# Changing a minibinder against an arabinofuranosidase

The target is a non-reducing end alpha-L-arabinofuranosidase from Actinomycetes.

Target sequence: METLAADAVVEGSLMITLLKHCDRVRSASRAQLVNVIAPIMAEEQGPAWRQTVFYPFAEAAHHAKGTVYVPAIDAPRVHTEAYGDVDAVEAVVTWDEHTREGLLLVVNRDAEAAHTLSVDLSGLSQADAADMRITHAMMLHDDDPHRQNTAEQPDAVVPVPLDANAADGRVSFALPPISWAAVRFSAAPDSL

Starting binder: RKLHDVESEAETEYEDGDRREKYEMEFYYDKDGKKYVLEVELEIEYDKNGNVEAEFEMENKEL

Computed backbone of the complex, before any changes:
Amino acid sequence: METLAADAVVEGSLMITLLKHCDRVRSASRAQLVNVIAPIMAEEQGPAWRQTVFYPFAEAAHHAKGTVYVPAIDAPRVHTEAYGDVDAVEAVVTWDEHTREGLLLVVNRDAEAAHTLSVDLSGLSQADAADMRITHAMMLHDDDPHRQNTAEQPDAVVPVPLDANAADGRVSFALPPISWAAVRFSAAPDSL
Amino acid sequence: RKLHDVESEAETEYEDGDRREKYEMEFYYDKDGKKYVLEVELEIEYDKNGNVEAEFEMENKEL
């Protein structure tokens, strides 16, 4: 079954939940993850393409390492068809103190409003706060939450660049309604 | 604020024109005085004819 742009946001939210609450994973959460294990679709003897739900899973599998931290979020609760009443914005951070690299995952579940976030990362390491910089920032979103990737349009919903700023151990950006974002950051020396 | 540790790995292998992608995550947690890991794995195989197979596994283990 082909997945929607909104399903990628749900998958992103599930990955955040898994990182924050792995001790409470239940059969329902596992079933939702299994339902997205077909992240690649193919026609017999035809091209393969990636489902929308592949991208949040792949990002976490590549980059979520070290220690998991929960940033404070002040957001209203909203009703969603997928989750019921939940906070509009949810986020999690991972930080690897050895590589000095981190990943911020954020979801905006609000069907109506964009939200601007400012995340204070200086608590991860006081020594590294001034050196923290964004190395990659991306977002999954489509103005049509029902848009799908298909054999004819395999890249209709893929990660796009996110305009994010870092200064003094803080990262800030805006998320449109029904979106998921990944922000990679580092305090490691630039190898160039 | 600090919760627990996570490990992750993504690999791509090529054999005889086939490609295999493997995505792993391990979530470490404590519960009832015992240590556990939740292991999550996705494997995707692409054969040289373009056929794709995927396999997903998830398992809790006591350490």

All structures and effects described here come from computational prediction, not from measurement.

## Mutant 1: A10D/E21D

With A10D/E21D in place, the binder is predicted to underperform the starting design, our first reference. In the binder's first strand, Ala10 packs against target His62, and Asp10 adds a hydrogen bond to it. In the second strand, Glu21 forms a salt bridge with target Arg50, which the shorter Asp21 loses. Lost reach is a plausible cause, but either change could be responsible.

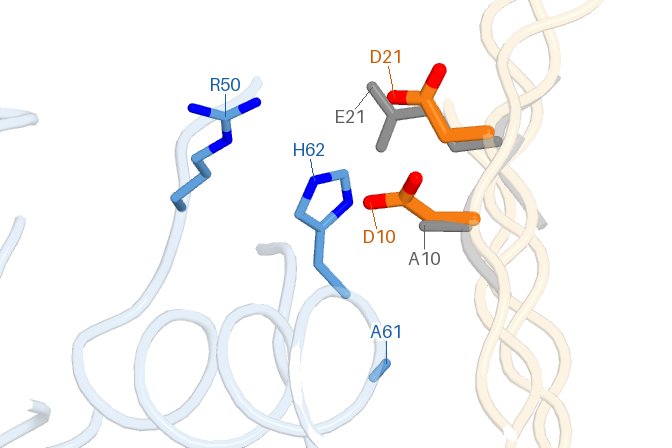
A10D/E21D near target Arg50, Ala61 and His62, with old side chains in gray, new ones in orange and target residues in blue. In every panel, a dashed line is a polar contact in that particular model; the description keeps to bonds found in a majority of the models.

## Mutant 2: E21P

Judged against the reference, the E21P mutant's predicted hold on the target is far looser. The model cannot place it reliably. Proline removes the charge that pairs with target Arg50 and, lacking a backbone NH, may also disrupt the binder's strand.

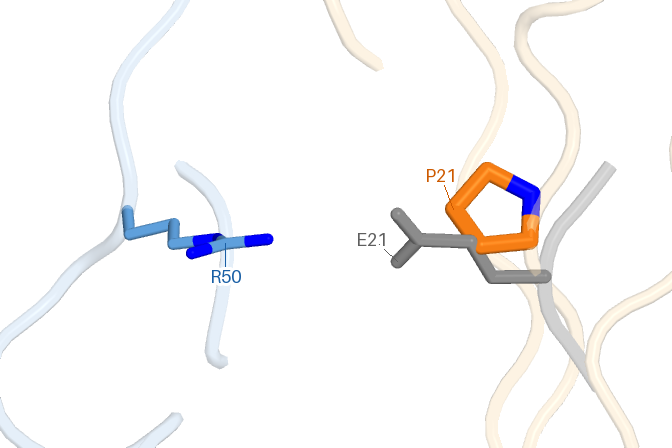
E21P beside target Arg50.

## Mutant 3: D5T

By the model's reckoning, the D5T mutant is about as good a binder as the reference. Asp5, in the first strand, hydrogen-bonds to target Thr67, whereas Thr5 packs against target Gly66 and Thr67. The exchange appears roughly even, and the reference stays.

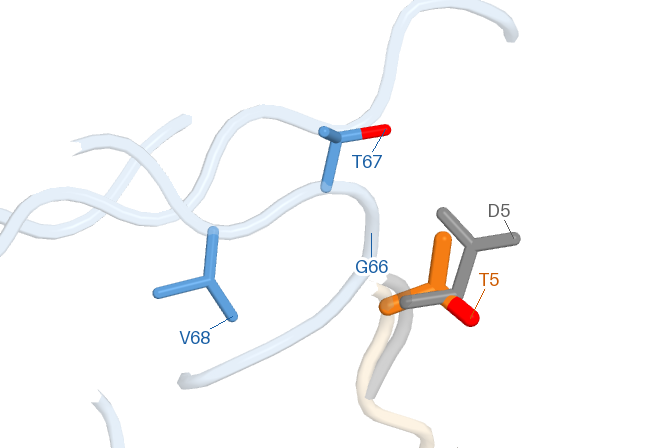
D5T beside target Gly66, Thr67 and Val68.

## Mutant 4: V6Q/Y46M

If the binder takes on V6Q/Y46M, its engagement with the target will likely be preserved. Gln6 keeps valine's backbone hydrogen bond with target Gly66 and its packing on Leu19 and Val68, but loses Lys65. Binder position 46, in the third strand, only grazes the target with either side chain. Gains and losses elsewhere may cancel, and neither change is kept.

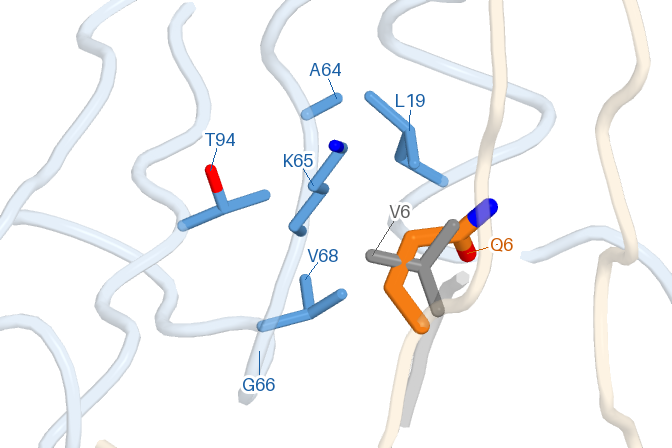
V6Q among target Leu19, Lys65, Gly66 and Val68.

## Mutant 5: H4Y/A10M

The changes H4Y/A10M are made to the binder, and the predicted outcome is a steep decline in binding, with no dependable model of the complex. In the reference, binder His4 sits in a loop, hydrogen-bonding to the backbone of target Leu19 and packing against Lys20, Cys22 and Val68. Tyrosine may not fit there, or Met10 may crowd target His62; the pair cannot distinguish these explanations.

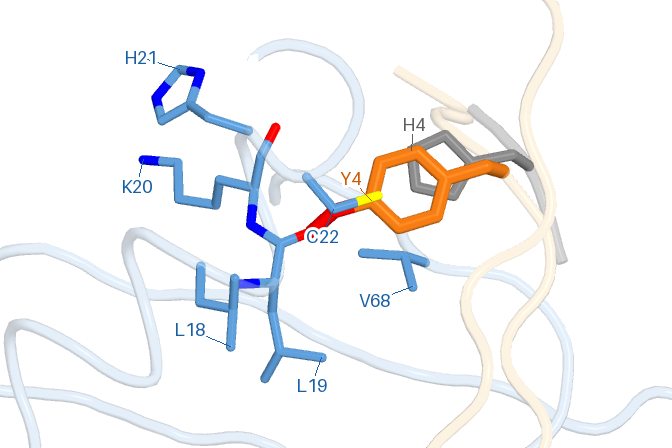
H4Y near target Leu19, Lys20, Cys22 and Val68.

## Mutant 6: L3Q

With L3Q in place, the binder is predicted to outperform the reference. Like Leu3, Gln3 in the N-terminal loop makes a backbone hydrogen bond with target Val68 and packs against Val68 and Val70. Both it and binder His4 lose their packing on target Lys20. These contacts do not explain the gain. This mutant becomes the reference.

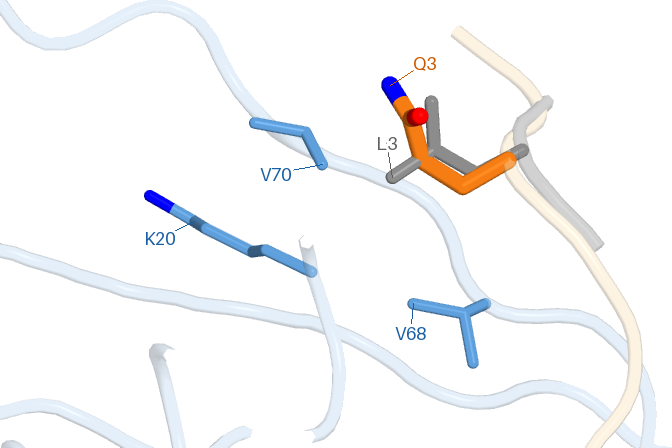
L3Q beside target Lys20, Val68 and Val70.

## Mutant 7: E21Q

Judged against the new reference, the E21Q mutant's modelled hold on the target is looser. Glutamine has glutamate's length without its charge, and the salt bridge with target Arg50 dwindles to a glancing contact. Together with the aspartate and proline mutants, this suggests that position 21 needs both charge and reach.

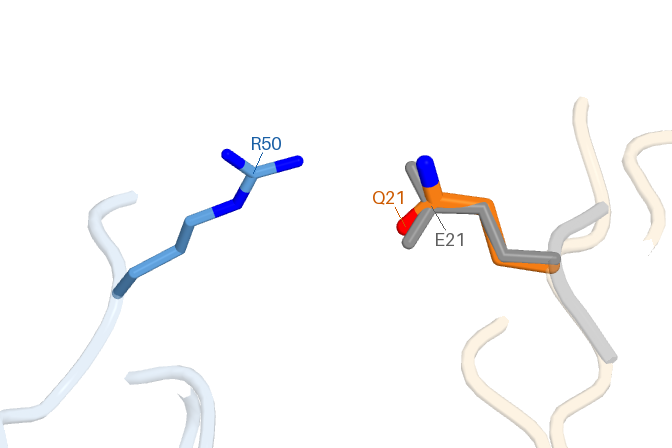
E21Q beside target Arg50.

## Mutant 8: D5T

By the model's reckoning, the D5T mutant, now built on L3Q, is a stronger binder than the reference. Thr5 again gives up the hydrogen bond to target Thr67 and packs against Gly66. This time, binder His4 and Lys31 gain hydrogen bonds to the backbones of target Lys20 and Asp23, respectively, and binder Val6 shifts from target Val68 to Ala64. The same change was neutral earlier, so its benefit may depend on these surrounding adjustments. D5T is carried forward.

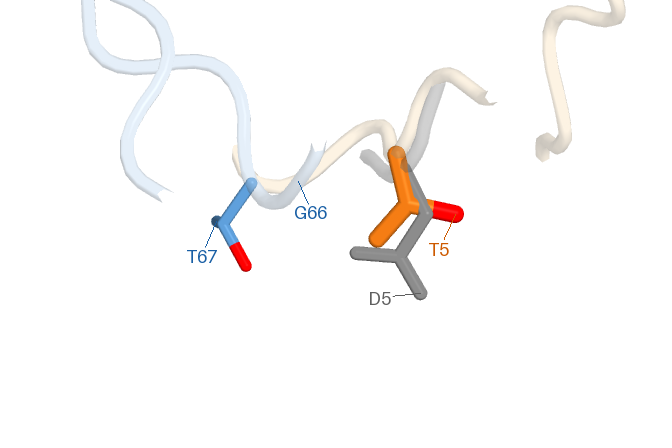
D5T beside target Gly66 and Thr67.

## Mutant 9: A10D

If the binder takes on A10D alone, its engagement with the target will likely be impaired. Asp10 again packs against target His62 and hydrogen-bonds to it. The new bond may not repay the cost of stripping water from a carboxylate. This change could therefore have contributed to the decline in mutant 1.

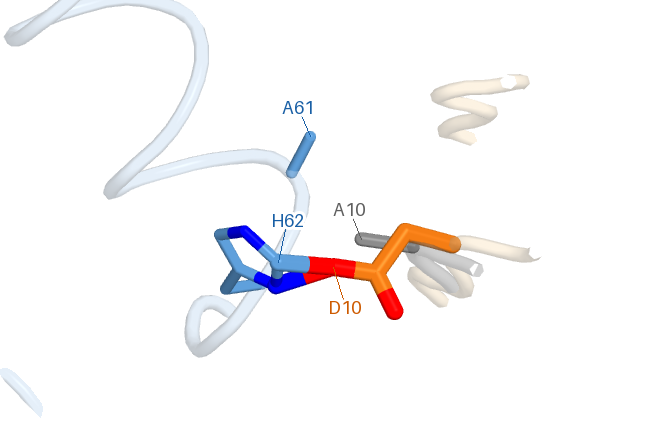
A10D beside target Ala61 and His62.

## Mutant 10: Y23V

The change Y23V is made to the binder, and predicted binding falls sharply, leaving its position on the target uncertain. Tyr23, in the second strand, lies against target Phe54, Phe57, Ala58, Ala61 and His62, a largely nonpolar helical surface. Valine is probably too small to cover it.

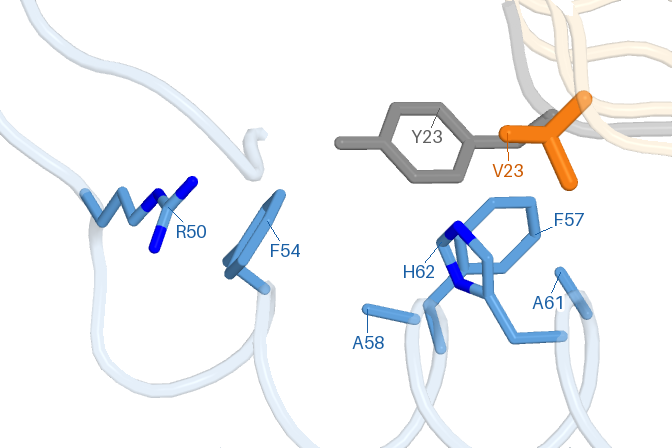
Y23V facing target Phe54, Phe57, Ala58, Ala61 and His62.

## Mutant 11: Y23L/F27W

With Y23L/F27W in place, the binder is predicted to fall far short of the reference, and no trustworthy complex emerges. Leucine, like valine, lacks the broad ring of Tyr23. Further along that strand, Phe27 packs against target Leu18, Leu19 and Cys22, where tryptophan may be too bulky. Since position 23 is already known to be sensitive, the effect of F27W remains unresolved.

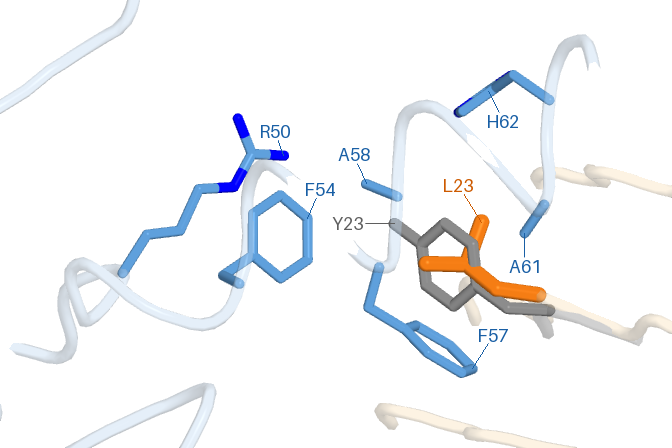
Y23L facing target Phe54, Phe57, Ala61 and His62.

## Mutant 12: E7K

Judged against the reference, the E7K mutant's predicted hold is neither firmer nor looser. Both Glu7 and Lys7 merely brush target Ala64, which probably explains why reversing the charge matters so little. The reference is unchanged.

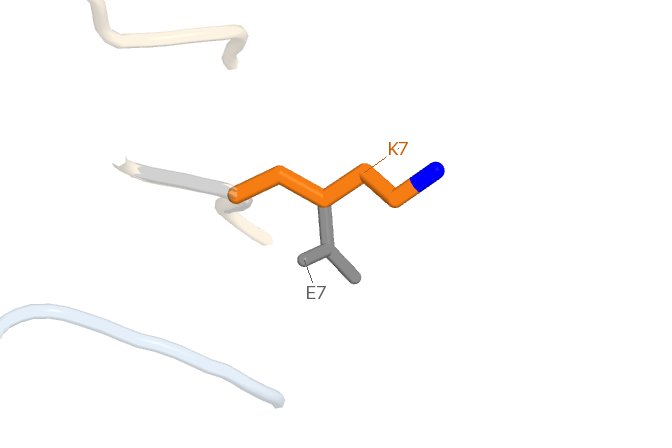
E7K, with no target residue close enough to be drawn.

## Mutant 13: T5E/S8I

By the model's reckoning, the T5E/S8I mutant is a far weaker binder than the reference, and it cannot be positioned with confidence. In the reference, binder Ser8 hydrogen-bonds to the backbone of target Ala61 and Ala64, where a helix gives way to a loop. Isoleucine has no hydroxyl and needs more room. Glu5 also replaces the threonine resting on target Gly66, so the loss cannot be assigned to either change.

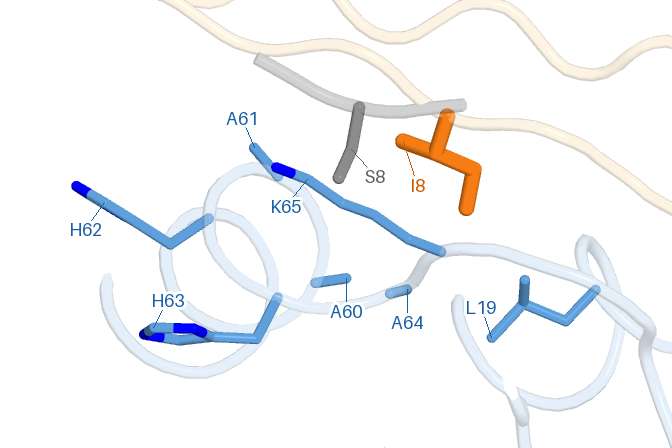
S8I, overlaid on the reference's pose, near target Ala61, Ala64 and Lys65.

## Mutant 14: M25L/L38I

If the binder takes on M25L/L38I, its engagement with the target will likely be enhanced. Leu25, in the second strand, keeps methionine's packing on target Phe57, Ala60 and Ala61 but loses Met15. Ile38, in the third, keeps leucine's contact with target Val25 and adds Cys22. Branched side chains may fit this nonpolar surface more snugly, although neither change is tested alone. Both enter the reference.

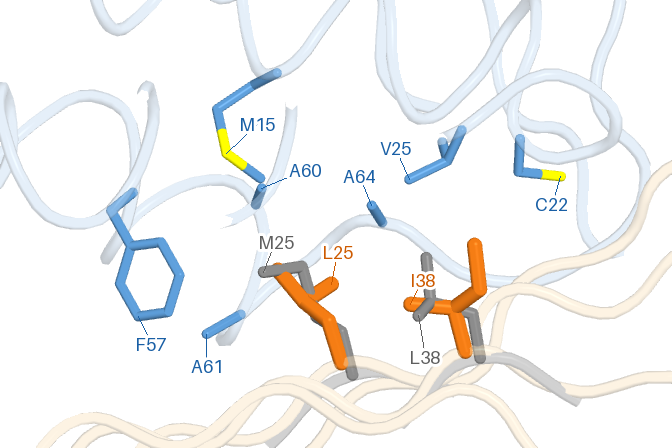
M25L/L38I among target Met15, Cys22, Val25, Phe57, Ala60 and Ala61.

## Mutant 15: V52W

The change V52W is made to the binder, and predicted binding is essentially unchanged. Val52, in the fourth strand, packs against target Ile40 and Ala42, while Trp52 lies along Met41, Ala42 and Glu43. The larger ring seems to relocate the packing without improving it, so valine stays.

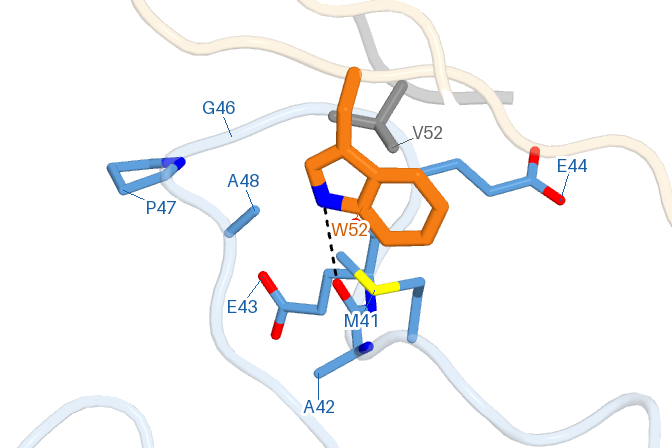
V52W beside target Met41, Ala42 and Glu43.

## Mutant 16: Y29F/D30E

With Y29F/D30E in place, the binder is predicted to match the reference. Phe29 packs against target Cys22 and Asp23 just as Tyr29 does, suggesting that the hydroxyl is dispensable. Neither acid at binder position 30 makes lasting contact with the target. These changes are not retained.

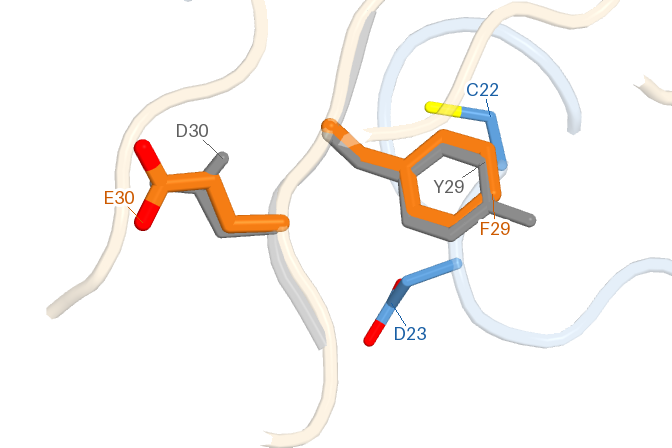
Y29F/D30E near target Cys22 and Asp23.

## What the target asks of a binder

The best design is mutant 14, which carries L3Q/D5T/M25L/L38I and is predicted to bind far better than the starting design.

Final binder: RKQHTVESEAETEYEDGDRREKYELEFYYDKDGKKYVIEVELEIEYDKNGNVEAEFEMENKEL

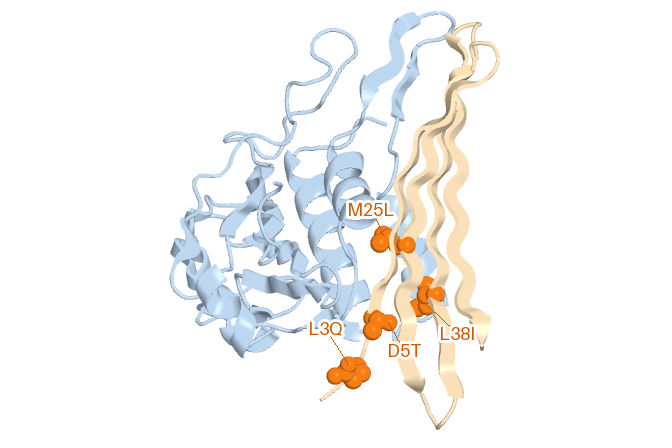
The final complex, with the target in pale blue, the binder in pale orange and side chains that differ from the start as orange spheres.

The predictions favor a sheet that presents nonpolar side chains to the target's helices and neighboring loops. Binder position 23 appears to need a large aromatic ring against target Phe54, Phe57 and His62. Around it, the favored binder residues are Leu25 and Ile38 as a pair, alongside Phe27 and a ring at 29. Binder Val40, Leu42, Ile44, Phe56 and Met58 extend the packing but are untested.

At the polar contacts, the predictions favor glutamate at binder position 21 to reach target Arg50, and backbone hydrogen bonds from binder positions 4, 6 and 9 to target Val68, Gly66 and Ala61. Gln3 is preferred, with Thr5 helping in its presence. Binder His4 and Ser8 are prudent to keep, although each is replaced only alongside another change.

The model disfavors shrinking Tyr23, replacing Glu21 with a shorter, neutral or strand-breaking residue, and putting aspartate in place of Ala10. The substitutions tried at binder positions 7, 30, 46 and 52 bring no predicted gain.